Biochemist: An arginine on a loop of the target, peptidase P60 from Marinicauda, meets two helices of this minibinder. What are the sequences?

Target: MSGRVVEAARLWIGTPFCHQASARGRGCDCLGLIRGVYRDVSGKEAVLPDDPADYRPGHRYDYRQDWAQRGAEERLLTGLSRHLDTLPAGGAQAGDVLVFRMRIYGPASHCAIVSGPGAMLHAWQRRGVCETALSAGWRRRAVARFGFPSPSPAEY

Starting binder: PSSLDKNPEMFRLYDEFRADMKAEQSRIIDEVMPDGGPSDAEWDEYDRRMLEMQDELVAEYMEKAGGLSDEDRAELKALFYIAAQSL

The predicted pose of the binder on its target:
Amino acid sequence: MSGRVVEAARLWIGTPFCHQASARGRGCDCLGLIRGVYRDVSGKEAVLPDDPADYRPGHRYDYRQDWAQRGAEERLLTGLSRHLDTLPAGGAQAGDVLVFRMRIYGPASHCAIVSGPGAMLHAWQRRGVCETALSAGWRRRAVARFGFPSPSPAEY
Amino acid sequence: PSSLDKNPEMFRLYDEFRADMKAEQSRIIDEVMPDGGPSDAEWDEYDRRMLEMQDELVAEYMEKAGGLSDEDRAELKALFYIAAQSL
Repeated sequence: MSGRVVEAARLWIGTPFCHQASARGRGCDCLGLIRGVYRDVSGKEAVLPDDPADYRPGHRYDYRQDWAQRGAEERLLTGLSRHLDTLPAGGAQAGDVLVFRMRIYGPASHCAIVSGPGAMLHAWQRRGVCETALSAGWRRRAVARFGFPSPSPAEY
Repeated sequence: PSSLDKNPEMFRLYDEFRADMKAEQSRIIDEVMPDGGPSDAEWDEYDRRMLEMQDELVAEYMEKAGGLSDEDRAELKALFYIAAQSL
């Protein structure tokens, strides 16, 4: 599975950055890359609840009773946990998904696919999908690790 | 209920602040870490610029909130910093 994941993800290199998109070669964001690779290797769509922000006033921020005092909803972590296997912290391996916080009190807001020792694939503003170093800065910001599920007991 | 639910001016200012924060974050990323593989120095510069920008934007919006009571202004300021730290 991990080799298939990395091979599929490399086909996305050069896909332009586009918010809330997941179309290889046409546009994706960081989650859109994960969703696209999930679709490529499983044939299934990782369906997340749609964000209805575009048709409600003020929807760009998610009001909850005390959310403004505790930080924002963990939409990225929750969404990924529904479709991927949660893995123990540490020991990231090729094919794993890492999830990052860009700010220390904020929700997790970025993700990447580990592509090899010290390397990752992600969708980045201006660059689109690219491979880059899984640097110390990124590793310090990693807060979760996920694996793509192995679907084929039936092939046994 | 929160003060945002009952005060339309606070709600509007908070919403506008969040939009401005996201635009400024995107601009800082483009200037400091355009490659997506930032060095330790680029991460330090990003962190520095984000802190400077949030303080500046809070100050701007606190001027816009000049018509609110002192109590409402204090609450809104705390909400602005929470919003800034959520990026």

Structural biologist: That is target Arg103, touched by binder Met50, Gln54 and Ala84. All structures and outcomes here are computed, not measured. Each round mutates the template, the best binder so far.

Biochemist: What comes of aspartate 35 to phenylalanine with tryptophan 43 to aspartate?

Structural biologist: Predicted binding is far weaker, with no reliable placement. Loop residue Asp35 pairs with target Arg127, while Trp43 lies against target Met102, Gly137, Trp138 and Arg141. Losing the charge, the large ring or both could be responsible.

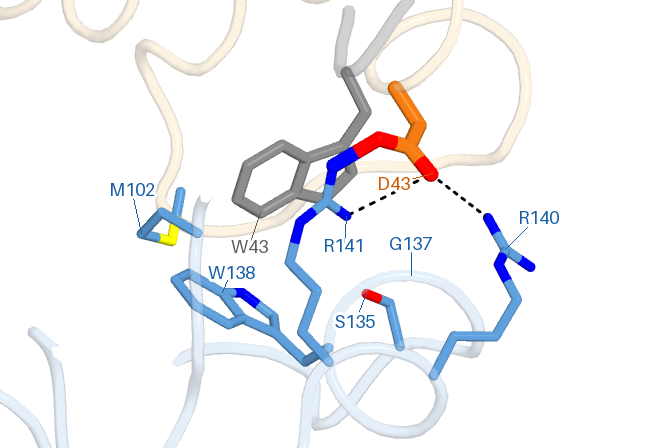
Tryptophan 43 to aspartate near target Met102, Trp138 and Arg141, with the old side chain gray, the new orange and target residues blue. Only one of the repeated predictions is pictured each time, with dashes for its possible hydrogen bonds; some don't hold up in repeat predictions, and the text doesn't count them.

Biochemist: Phenylalanine 11 to arginine, serine 26 to lysine and glutamine 85 to aspartate?

Structural biologist: They score below the template, and the pose is uncertain. The original residues touch target Tyr61, Gln125 and Tyr105 respectively, so three sites change at once.

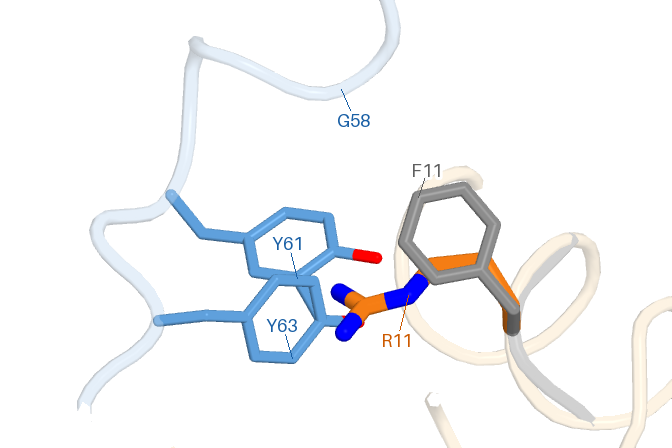
Phenylalanine 11 to arginine, overlaid on the earlier pose, near target Tyr61 and Tyr63.

Biochemist: Leucine 4 to serine with arginine 18 to isoleucine?

Structural biologist: The pair underperforms in silico. Little Ser4 gives up leucine's contact with target Tyr63, and position 18 moves from target Tyr61 to Tyr55. The binder's salt bridge to target Arg127 also disappears, which may contribute.

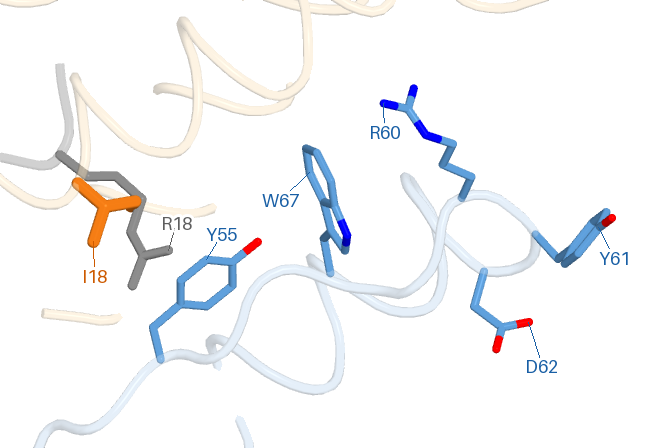
Arginine 18 to isoleucine near target Tyr55 and Tyr61.

Biochemist: Phenylalanine 11 to arginine and glutamine 85 to aspartate again, with serine 26 to asparagine?

Structural biologist: This scores far below the template, without a trustworthy pose. Ser26 hydrogen-bonds to target Gln125 and both replacements are bulkier, but the companion mutations prevent assigning blame.

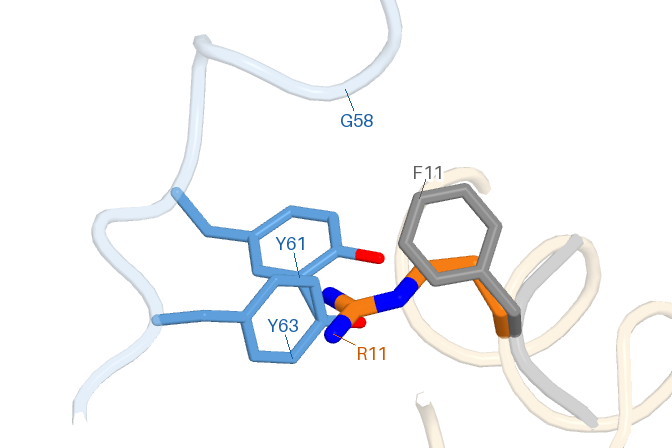
Phenylalanine 11 to arginine, superposed on the earlier pose, beside target Gly58, Tyr61 and Tyr63.

Biochemist: Phenylalanine 11 to leucine, tyrosine 14 to phenylalanine and leucine 51 to methionine?

Structural biologist: The score is about level, so the template stays. Leu11 leaves target Tyr61, position 14 trades target Trp67 for Tyr63, and Met51, like leucine, only grazes target Arg103. Hydrogen bonds to target Gln125 vanish, suggesting they are dispensable.

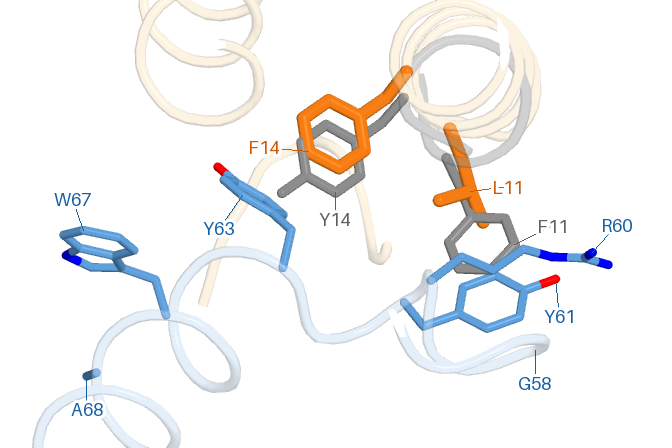
Phenylalanine 11 to leucine and tyrosine 14 to phenylalanine near target Tyr61, Tyr63 and Trp67.

Biochemist: Glycine 37 to methionine with isoleucine 82 to valine?

Structural biologist: Predicted binding is weaker, and placement is unreliable. Ile82 has no lasting target contact, whereas Gly37 skims target Thr132 and Trp138, so methionine may crowd the loop.

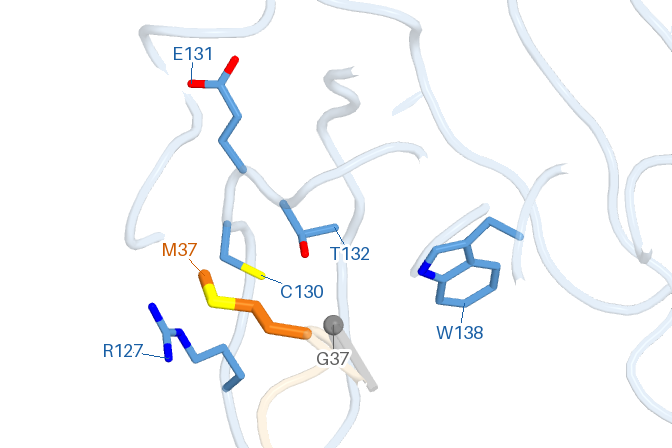
Glycine 37 to methionine near target Thr132 and Trp138.

Biochemist: Lysine 6 to asparagine with proline 38 to alanine?

Structural biologist: This outperforms the template in silico and replaces it. Position 6 makes no persistent contact either way, and Ala38, like proline, only brushes the target. However, neighboring Gly37 gains backbone hydrogen bonds to target Ser135 and Trp138. Removing proline's rigid ring may let the loop settle, though neither mutation is isolated.

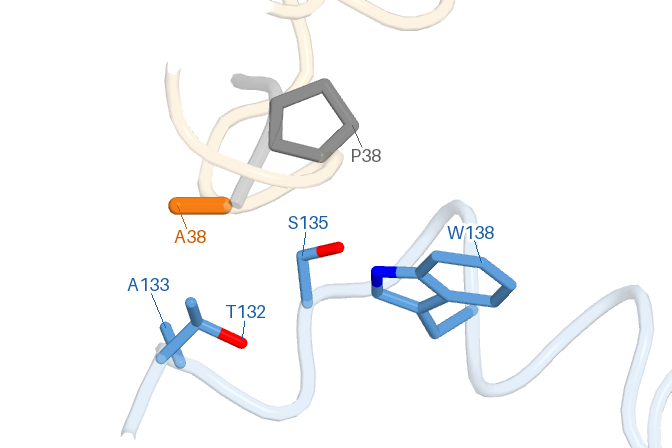
Proline 38 to alanine near target Thr132, Ala133 and Ser135.

Biochemist: Aspartate 15 to serine and alanine 19 to serine?

Structural biologist: Predicted binding is essentially unchanged, and the template stands. Neither helical position holds onto the target before or after.

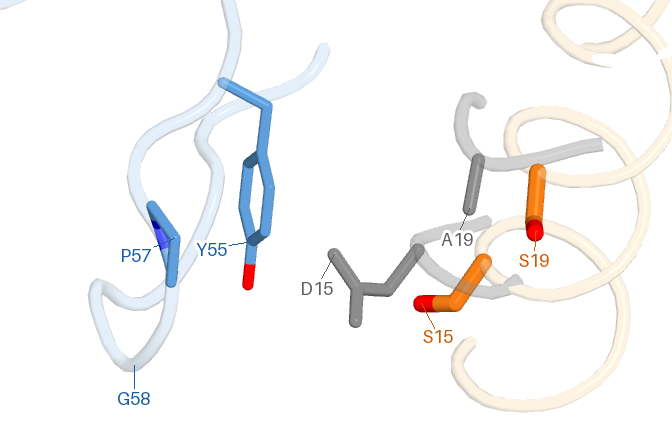
Aspartate 15 to serine and alanine 19 to serine near target Tyr55 and Pro57.

Biochemist: Glutamine 25 to tyrosine and aspartate 30 to tyrosine?

Structural biologist: The pair is predicted to stabilize the complex and becomes the template. Gln25 grazes target Met102, while Tyr25 rests on target Arg103. Tyr30 exchanges a salt bridge with target Arg126 for a backbone hydrogen bond and packing along target Trp124, Gln125 and Arg126. Broad aromatic contact may outweigh an exposed charge pair.

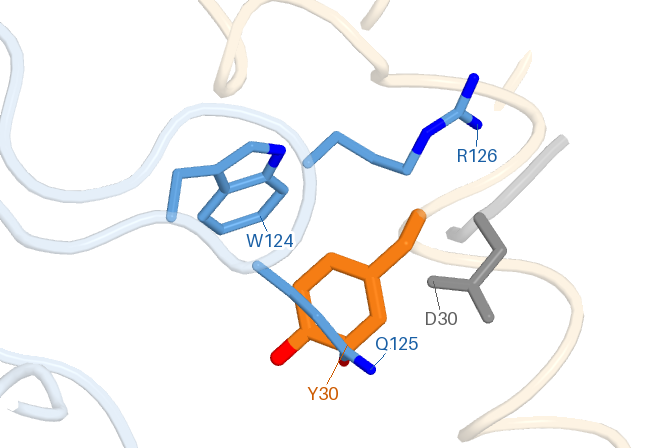
Aspartate 30 to tyrosine beside target Trp124, Gln125 and Arg126.

Biochemist: Aspartate 15 to phenylalanine with alanine 84 to tryptophan?

Structural biologist: That is inferior by the score. Position 15 touches target Tyr55 with either side chain here. Trp84 keeps the backbone bond to target Arg103 and adds packing, but adjacent Gln85 loses its backbone bond to target Tyr105. The bulk may disturb that pairing.

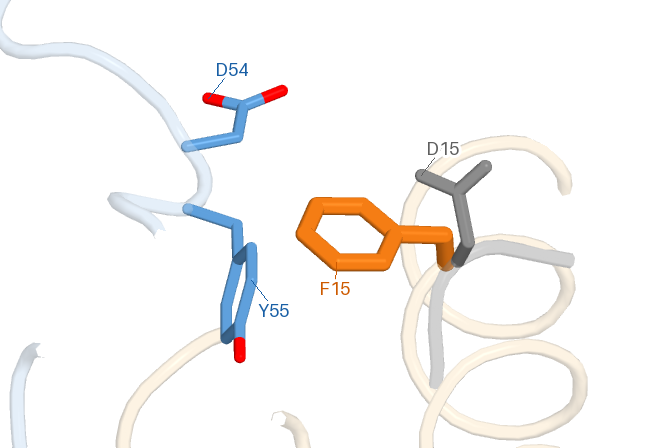
Aspartate 15 to phenylalanine near target Asp54 and Tyr55, with the old binder overlaid on the new pose.

Biochemist: Tyrosine 25 back to glutamine, leucine 51 to aspartate and methionine 62 to glutamine?

Structural biologist: Predicted binding is stronger, and this becomes the template. Asp51 forms a salt bridge with target Arg103 where leucine had no firm contact, a plausible source of the gain. Position 62 stays out of contact. Gln25 surrenders tyrosine's packing, while binder Ile29 and Tyr46 gain packing on target Met102 and Arg103 respectively.

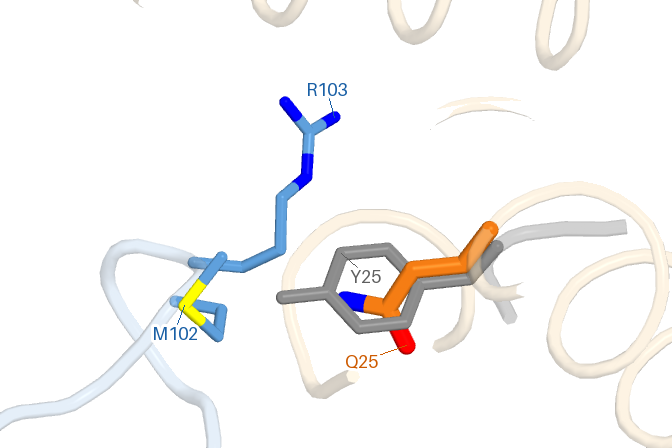
Tyrosine 25 to glutamine near target Met102 and Arg103, with the old binder superposed on the new pose.

Biochemist: Serine 69 to proline and serine 86 to arginine?

Structural biologist: They score about even with the template, which stays. Binder position 69 remains uninvolved. Arg86 keeps the backbone bond to target Gln69 and leans on target Tyr105, but binder Gln85 loses that packing, perhaps an even trade.

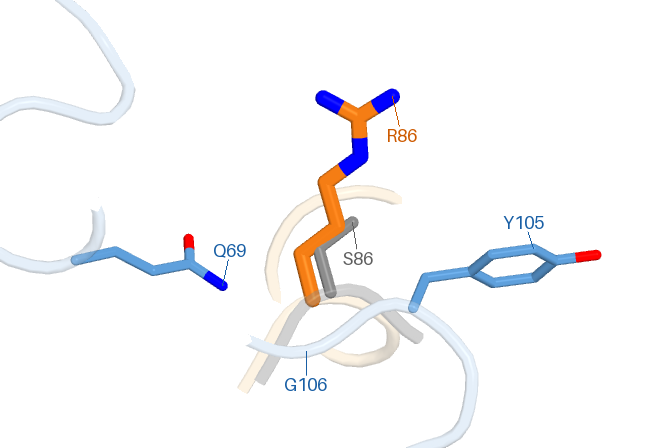
Serine 86 to arginine near target Gln69 and Tyr105.

Biochemist: Phenylalanine 11 to arginine and glutamine 85 to aspartate, on their own?

Structural biologist: Predicted binding holds steady, so neither is adopted. Position 11 is now out of contact with either residue. Asp85 gains a salt bridge to target Arg103 as Asp51 loses its own, suggesting competition. This hints that position 26 mattered in the earlier rounds, although the template has since changed.

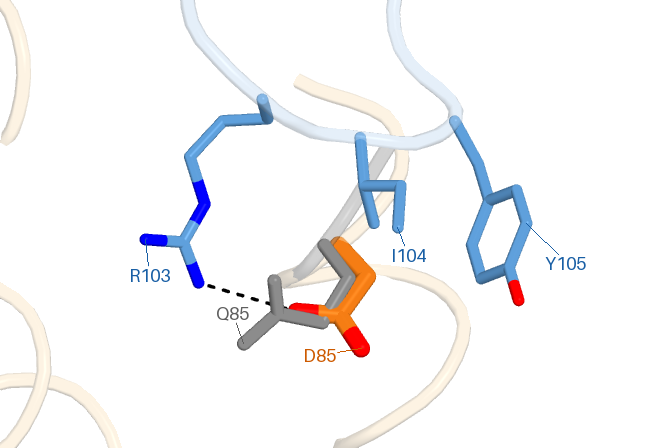
Glutamine 85 to aspartate beside target Arg103, Ile104 and Tyr105.

Biochemist: Glycine 36 to histidine with tyrosine 46 to phenylalanine?

Structural biologist: These are predicted to destabilize the complex greatly. His36 adds contacts, including target Trp124 and Arg127, but binder Met33 and Gly37 lose backbone bonds to target Trp124 and Trp138. Phe46 lacks the hydroxyl that bonds to target Met102's backbone. Either loop distortion or that missing bond could explain it.

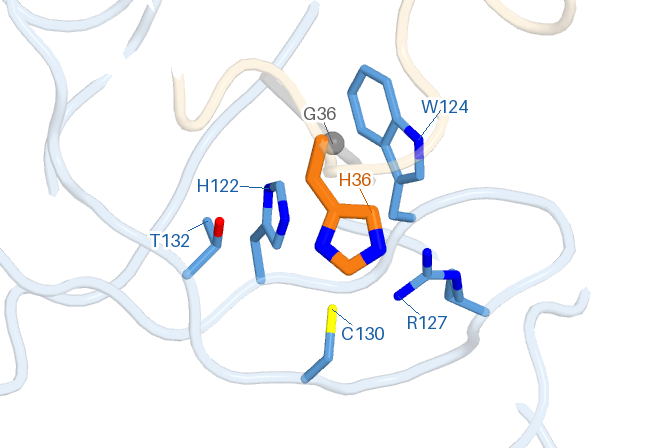
Glycine 36 to histidine among target His122, Trp124, Arg127 and Thr132.

Biochemist: Tyrosine 30 to aspartate, alanine 38 to leucine and glutamine 54 to glutamate?

Structural biologist: The variant scores far below the template. Asp30 and Glu54 form salt bridges with target Arg126 and Arg103, and Leu38 still only brushes the surface. But the pose shifts, breaking hydrogen bonds from binder Gly37 to target Trp138 and binder Trp43 to target Ser135. Extra charge pairs apparently cannot compensate.

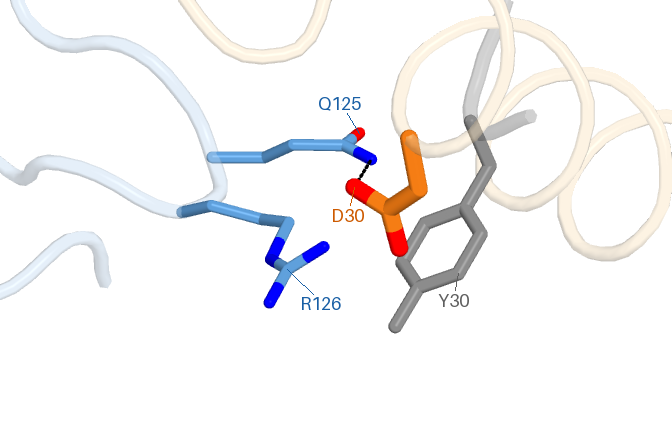
Tyrosine 30 to aspartate beside target Gln125 and Arg126.

Biochemist: Phenylalanine 11 to tyrosine and glutamate 31 to glutamine?

Structural biologist: The two designs are comparable in silico, and the template remains. Neither ring engages the target, and position 31 loses only a glancing touch on target Arg126.

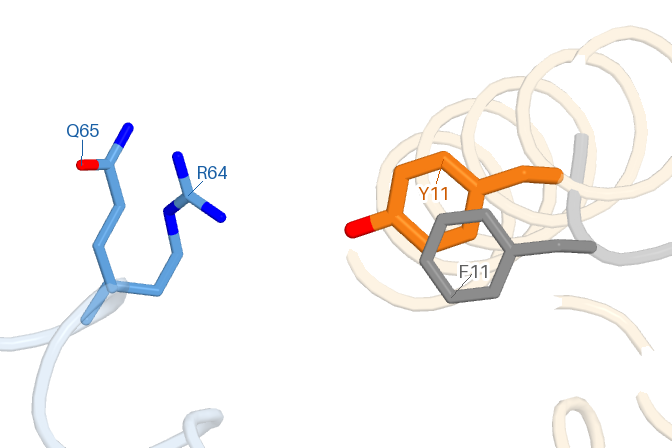
Phenylalanine 11 to tyrosine near target Arg64 and Gln65.

Biochemist: Glycine 36 to glutamate with leucine 87 to methionine?

Structural biologist: Predicted binding is much weaker, with no dependable pose. Gly36 and Leu87 bond through their backbones to target Trp138 and Arg103. The methionine swap is conservative, so, as with histidine, I suspect position 36 accommodates a side chain poorly.

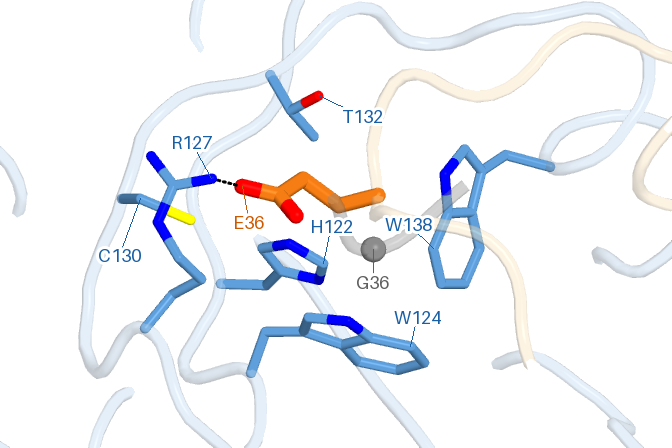
Glycine 36 to glutamate near target His122, Trp124 and Trp138.

Biochemist: Methionine 50 to tryptophan with serine 86 to phenylalanine?

Structural biologist: This underperforms in silico. Trp50 still lies against target Arg103, and Phe86 swaps a bond to target Gln69 for packing on target Tyr105. Binder Tyr46, Ala84 and Gln85 lose hydrogen bonds to the target's Met102–Tyr105 loop, suggesting the rings disrupt a close fit.

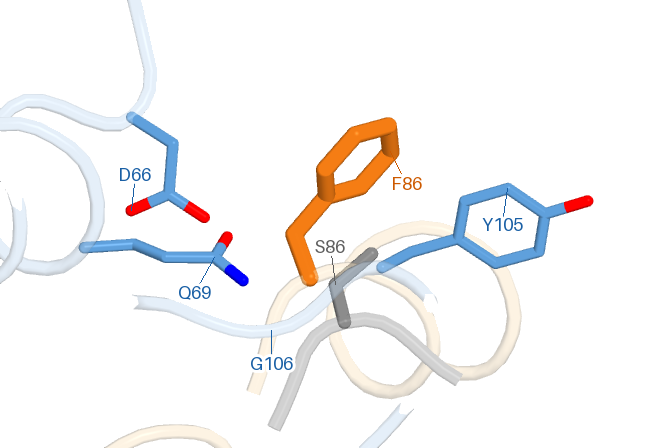
Serine 86 to phenylalanine near target Gln69 and Tyr105.

Biochemist: Which design is best overall?

Structural biologist: The current template, which scores far above the start and has a confidently predicted interface. It carries Asn6, Tyr30, Ala38, Asp51 and Gln62.

Final binder: PSSLDNNPEMFRLYDEFRADMKAEQSRIIYEVMPDGGASDAEWDEYDRRMDEMQDELVAEYQEKAGGLSDEDRAELKALFYIAAQSL

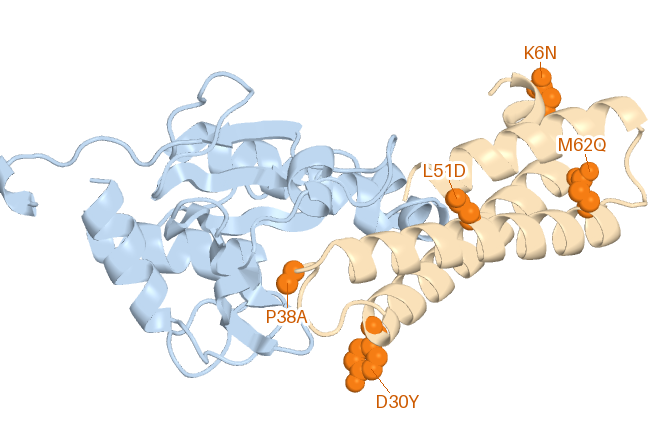
The final complex, with the target pale blue, the binder pale orange and side chains differing from the start as orange spheres.

Biochemist: So what does this target want from a binder?

Structural biologist: The predictions favor surrounding target Arg103 with binder Tyr46 and Met50 for packing, Asp51 for charge, Gln54 for a hydrogen bond, and backbone bonds from Ala84 and Leu87. They favor binder Trp43 against target Met102 and Trp138, aromatic Tyr30 against target Arg126, and acidic Asp35 and Asp47 facing target Arg127 and Arg141. The binder's loop does best small, with Gly36, Gly37 and Ala38, hydrogen-bonding to target Ser135 and Trp138 through the glycine backbones.

Since mutations come in groups, individual credit is inferred. Still, the predictions argue against enlarging those glycines, putting large rings at binder positions 50, 84 or 86, and adding contacts at the expense of backbone hydrogen bonds.